Student: How can a small helical binder grip a patch of exposed aromatic and aliphatic side chains, bordered by charged residues and loop backbone? That is the problem posed by this bacterial phosphoesterase.

Target: MKSFKIGVISDTHVPDRSPEISQDFLETIKSEKVDLLLHAGDISVPQVLSLLESIAPVKAVIGNRDFLLLGKIPMVLQFEVFGVKFGLMHGHMNFFIYWFDKFQYILRGYDRERYTSRLSKATPDANVIIFGHTHHAENFWQNDILYFNPGSITYGDTLTRQRTWGLIEVYENGQVSGKIISCG

Starting binder: QSEKELEKMIYMREIAELFREMLKLSAILEKIYESGMASEEAYKLGEEIFNEQERLFDRIAETVKKMRQ

Computed backbone of the complex, before any changes:
């Protein structure tokens, strides 16, 4: 069955948290021969996007650290592959919600549904919602929506420092599968 | 009336004041983002604001911890 292969990365933070994207990753993503690359924000310089465009077409959204990309990429992006509707956003929403969420975390801990509720409202027709921001890799179904966070290939998870990225395959019959891949 | 209730009110007021300062800083970040103008000056200012917000948040977290003791 024919599929459309999507590489998914987020929170690269070049150069504010990491000096560059590793050559090992670039060789790996090139070998996957993806049809599309997605960047879910916190990039942080246009040169990262240029580098990714040399590998495949890129769709990207602005994160909370992307001051150097203002006016160049959107906050929320929607697209469709084989009838599957995608929502792409960083997930910080705005700088008020950003700090409100951190405050709620210290009071009540992590509440996944609070995040997914906001994400789904921002792209109400989406079958797949791709986000970043937390640096935590997530790949799960909720209410018939696939929620996918690739984590970070540079800084990694804030707690474990595990570096990750994602692959999503969309099949011509409308089936979708997602996979989180650890960087070695 | 109770000593515990008064102490909690003091902590909640401090949290509210710190959070109010956080919101003022967030308003500046929102204006920078709404401008749609990328610049090195916006990047530097954004970094400075995030650093200050992190300091304020650390104080909020500490105050919450004290309030729960």
């Amino acid at each position: 069955m024919k599929s459309f292969k999507i590489g998914v990365i987020s929170d690269t933070h070049v150069p504010d948290r990491s000096p560059e994207i590793s050559q090992d990753f670039l060789e790996t993503i090139k070998s996957e021969k993806v049809d599309l690359l997605l960047h879910a924000g916190d990039i942080s310089v246009p040169q990262v996007l240029s580098l990714l465009e040399s590998i495949a077409p890129v769709k990207a959204v602005i994160g909370n650290r992307d001051f150097l990309l203002l006016g160049k990429i959107p906050m929320v992006l929607q697209f469709e592959v084989f009838g599957v509707k995608f929502g792409l956003m960083h997930g910080h929403m705005n700088f008020f919600i950003y700090w409100f969420d951190k405050f709620q975390y210290i009071l009540r801990g992590y509440d996944r549904e609070r995040y997914t509720s906001r994400l789904s409202k921002a792209t109400p027709d989406a079958n797949v919602i791709i986000f970043g921001h937390t640096h935590h890799a997530e790949n799960f179904w909720q209410n018939d929506i696939l929620y996918f966070n690739p984590g970070s290939i540079t800084y990694g998870d804030t707690l474990t420092r595990q570096r990750t990225w994602g692959l999503i395959e969309v099949y011509e019959n409308g089936q979708v599968s997602g996979k989180i891949i650890s960087c070695g | 009336q109770s000593e515990k209730e008064l102490e909690k009110m003091i902590y909640m007021r401090e949290i509210a004041e710190l959070f109010r300062e956080m919101l003022k800083l967030s308003a500046i970040l929102e204006k920078i983002y709404e401008s749609g103008m990328a610049s090195e000056e916006a990047y530097k200012l954004g970094e400075e604001i995030f650093n200050e917000q992190e300091r304020l948040f650390d104080r909020i977290a500490e105050t919450v911890k004290k309030m729960r003791q």

Tutor: The structures are modeled, so every effect on binding is a prediction, not a measurement. The binder starts with two helices lying across the target's F67, F95, F96, W99 and F103. Each mutant makes swaps in the parent, the best binder so far.

Student: What happens with Y33→E and Y43→D?

Tutor: A large predicted loss. In the parent, Y33 packs against the target's F67, L70 and F95 and hydrogen-bonds to nearby backbone, while Y43 covers target F67 and L68. The mutant cannot be placed reliably, so its contacts are unknown. Charge may be unwelcome at 33, but neither swap is tested alone.

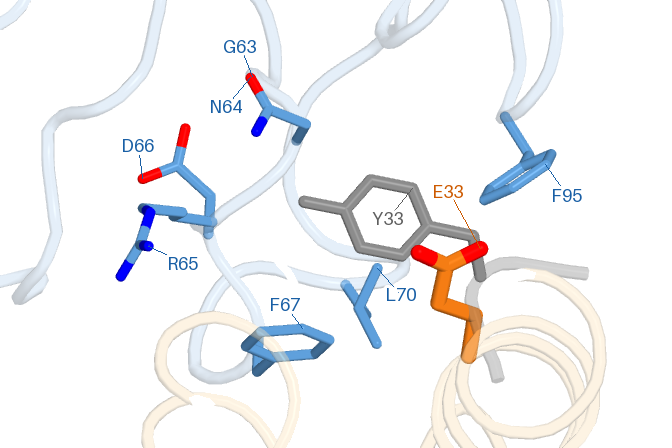
Y33→E near target F67, L70 and F95, with the old side chain gray, the new one orange and target residues blue. Here and below, any dashes link polar atoms that lie close in one sampled model; only those that persist from model to model count as bonds in the text.

Student: And I15→M, Y33→R and F57→Y?

Tutor: That mutant is a poorer predicted binder. R33 still meets target L70 and F95 but loses F67 and the backbone hydrogen bonds, again putting charge in largely nonpolar surroundings, probably at a cost. Y57 adds a hydrogen bond to the target's K102 backbone. Neither residue at 15 makes lasting contact.

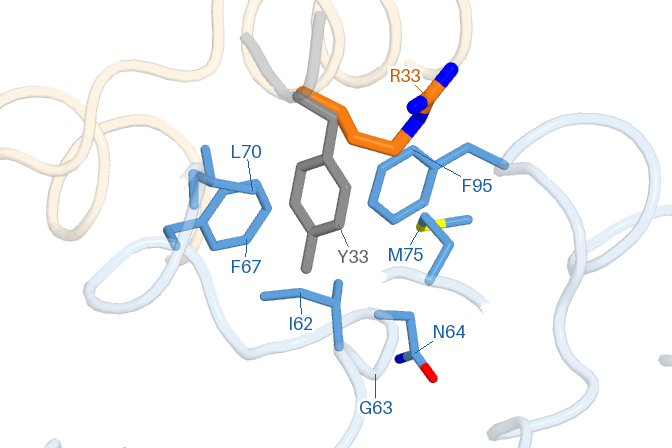
Y33→R with target F67, L70, M75 and F95.

Student: What about I15→V, S39→D and Q53→F?

Tutor: A predicted loss. F53 stays against target W99 but cannot make glutamine's hydrogen bond, and binder S26 loses its bond to the target's F95 backbone. These losses may outweigh D39's new backbone bond with target F67. V15 makes no consistent contact.

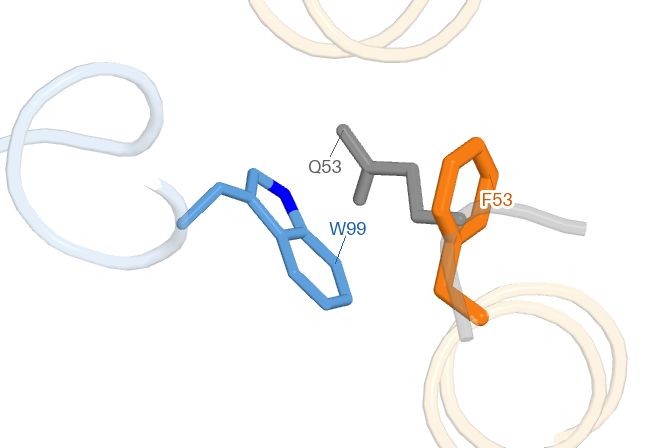
Q53→F beside target W99.

Student: How do A38→G, Y43→D and F57→M fare?

Tutor: They give a predicted gain and are carried forward. In the binder's loop, G38 trades packing for a backbone hydrogen bond with target L70, perhaps helped by glycine's flexibility. D43 still touches target F67 and L68, and M57 retains target W99, K102, F103 and I106. No single swap can be credited.

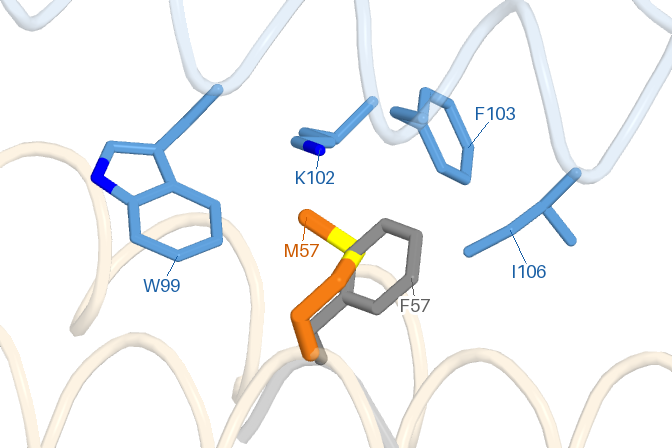
F57→M among target W99, K102, F103 and I106.

Student: What do Y33→V, E47→N and N51→D do?

Tutor: They make a better predicted binder, the new parent. V33 gives up tyrosine's hydrogen bonds but keeps nonpolar contact with target L70 and F95. E47 paired with target R65 but sat near the target's acidic D16. Now N47 hydrogen-bonds to that arginine and D51 supplies the salt bridge, plausibly preserving attraction with less repulsion.

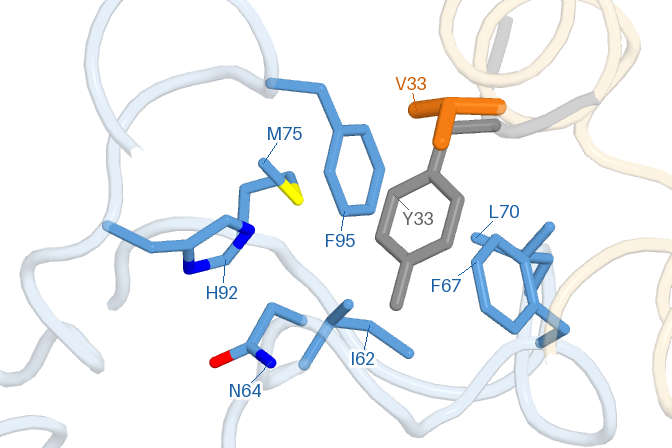
Y33→V near target F67, L70 and F95.

Student: And G38→M, A42→F and F50→W?

Tutor: The predicted loss is large. M38 packs against target L70 and K72 but loses glycine's hydrogen bonds to both, a possible cause. F42, like alanine, only grazes target F67. W50 adds a hydrogen bond to the target's N64 backbone, so its contacts suggest no obvious fault.

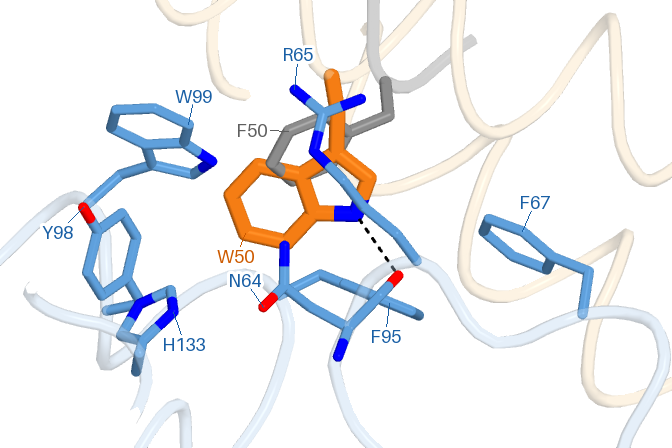
F50→W amid target N64, R65, F95, Y98 and W99.

Student: What comes of G36→A, Q53→H and M57→E?

Tutor: A poorer predicted binder. A36 loses the loop's backbone bond with target G71, and H53 loses the hydrogen bond to target W99. E57 gains a salt bridge with target K102 and a bond to Y98 but abandons F103 and I106. Polar contacts may not repay that lost packing.

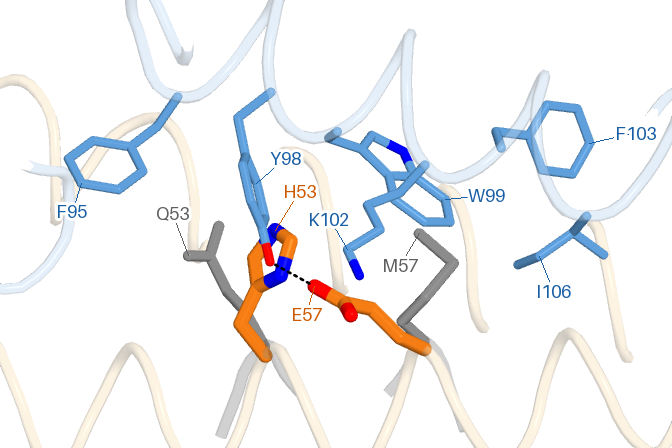
M57→E and Q53→H with target Y98, W99 and K102.

Student: How about F19→Y and M22→I?

Tutor: This pair brings a predicted gain and joins the parent. Y19 keeps its ring against target F103, loses contact with W99 and adds a hydrogen bond to the F100 backbone. I22 rests on target W99, as methionine did. The new hydroxyl is a plausible explanation, though isoleucine may contribute.

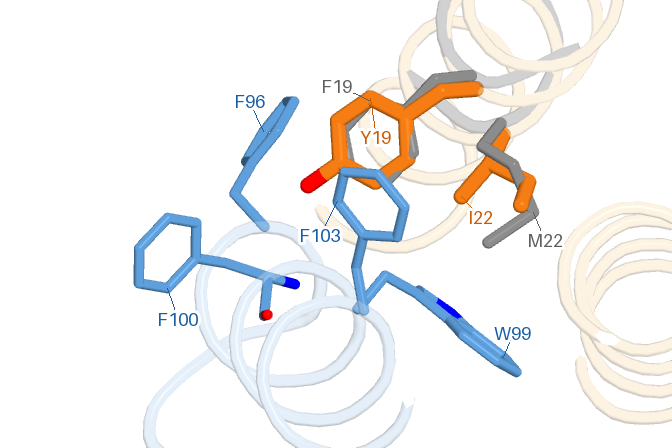
F19→Y and M22→I near target W99, F100 and F103.

Student: And I32→L with Q53→E?

Tutor: Predicted binding is about unchanged, so the parent stays. L32 still covers target F67, and E53 keeps the hydrogen bond to target W99, presumably because glutamate can also accept one from the indole. Binder S26 loses its bond to target F95.

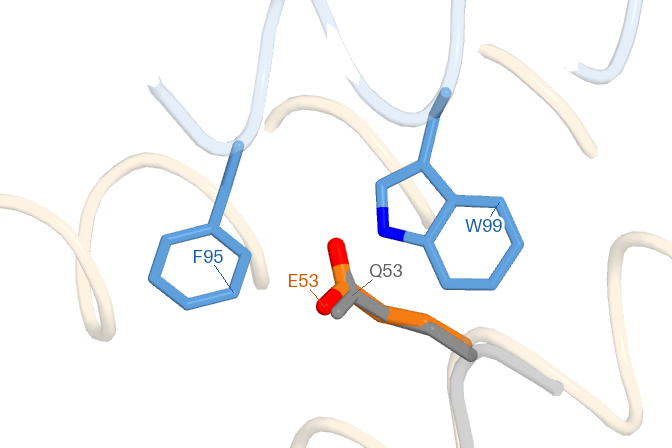
Q53→E near target F95 and W99.

Student: What follows from L23→A, N47→Q and R68→M?

Tutor: A much poorer predicted binder. A23 scarcely reaches target F96, which leucine covered. Q47 loses the hydrogen bond to target R65, and M68 loses the one to the target's L107 backbone. Bonds from binder Y19, S26 and G38 also disappear, suggesting widespread loosening.

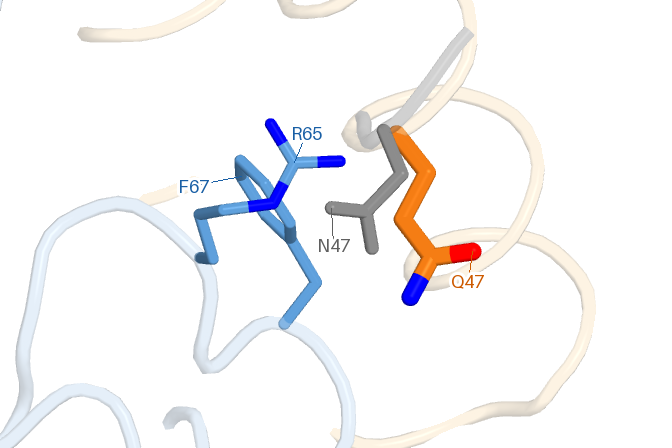
N47→Q beside target R65 and F67.

Student: What about L29→V, I32→H and Q53→L?

Tutor: Together they cause a large predicted loss. The smaller V29 retains target F67 and F95, but H32 only brushes the F67 ring that isoleucine packed against. L53 touches target W99 without hydrogen-bonding, and binder S26 lets go of target F95. Thinner packing and lost bonds probably both matter.

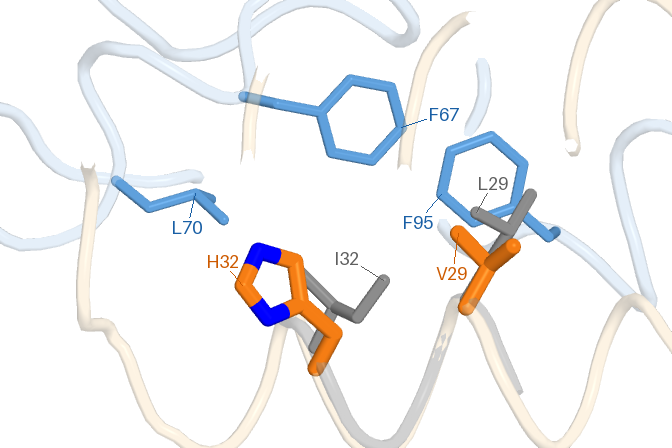
L29→V and I32→H with target F67, L70 and F95.

Student: How do L29→F, E40→K and F50→E compare?

Tutor: This is a far poorer predicted binder. E50 gains a salt bridge with target R65 and a bond to N64, but leaves F95, Y98 and W99. Uncovering those rings likely costs more than the pairing returns. F29 keeps leucine's partners, and position 40 remains peripheral.

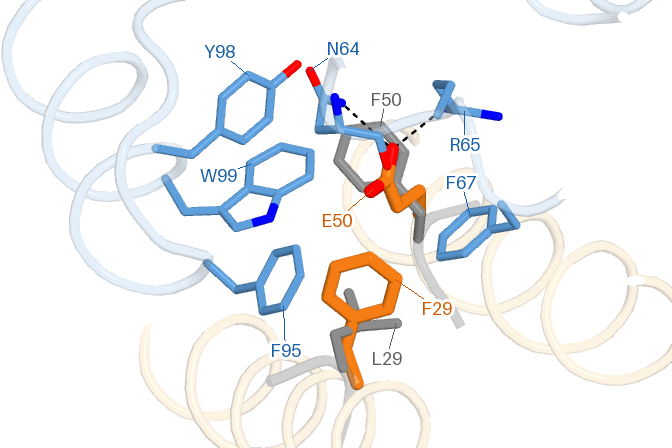
F50→E and L29→F among target R65, F67, F95, Y98 and W99.

Student: And D43→N, E48→S and T63→L?

Tutor: The prediction is roughly level, and the parent is kept. N43 holds target L68 but drops F67. Positions 48 and 63 have no stable target contact before or after, which may explain the indifference.

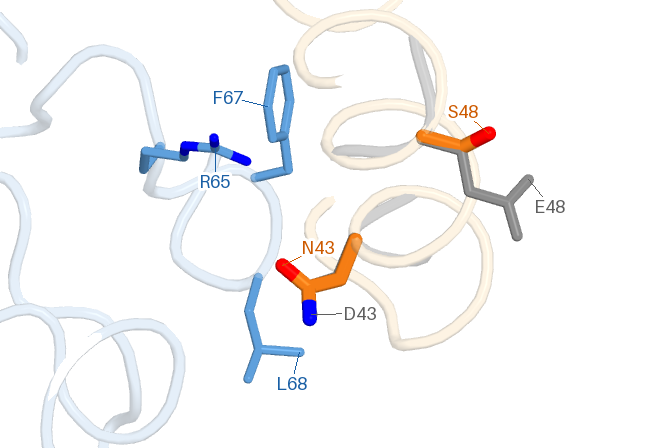
D43→N and E48→S with target R65, F67 and L68.

Student: What happens with G46→L, N47→W and M57→W?

Tutor: A large predicted loss, with no dependable placement of the binder. In the parent, G46 skims target F67, N47 bonds to target R65, and M57 nestles against the target helix bearing W99. Three bulkier side chains might crowd the interface, but there are no new contacts to confirm it.

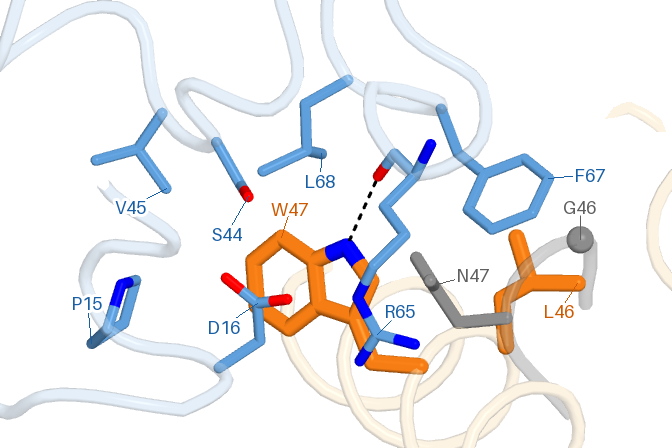
N47→W and G46→L near target D16, R65 and F67.

Student: And G38→Q, N47→Y and M57→I?

Tutor: That mutant is a much poorer predicted binder. Q38 bonds to the target's L70 backbone but loses K72. Y47 bonds to the backbone of target R65 in place of asparagine's bond to that residue, and I57 no longer reaches target F103. Both replacements of G38 accompany losses, hinting that the loop prefers glycine, though neither is isolated.

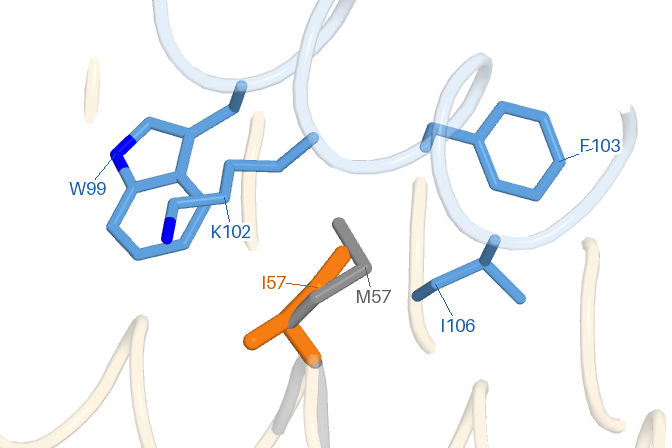
M57→I among target W99, K102, F103 and I106.

Student: Which design is best overall?

Tutor: The parent carrying F19→Y, M22→I, Y33→V, A38→G, Y43→D, E47→N, N51→D and F57→M. It is a far better predicted binder than the start, with a confidently modeled interface.

Its sequence: QSEKELEKMIYMREIAELYREILKLSAILEKIVESGMGSEEADKLGNEIFDEQERLMDRIAETVKKMRQ

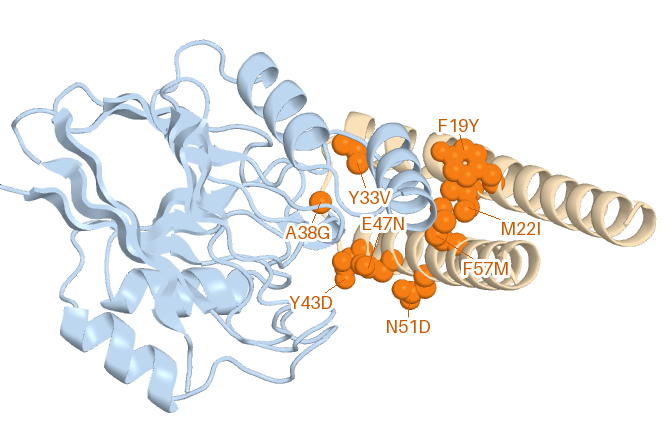
The final complex, with the target pale blue, the binder pale orange and side chains that differ from the start as orange spheres.

Student: So what does this target want from a binder?

Tutor: The predictions favor nonpolar cover for its aromatic rings: binder I22, L23, L29, I32 and V33 on the first helix, and aromatic F50 and flexible M57 on the second. Around that core they favor well-placed hydrogen bonds: Y19 to the target's F100 backbone, glycine at 38 to its L70 and K72 loop, and an acceptor such as glutamine or glutamate at 53 for its W99. Target R65 is served by the binder's neutral N47 and acidic D51 and E54.

Because the swaps come in groups, individual preferences are inferences. Still, the predictions argue against charge at 33, 50 or 57, shrinking the core side chains, and adding bulk at 38, 46 or 47.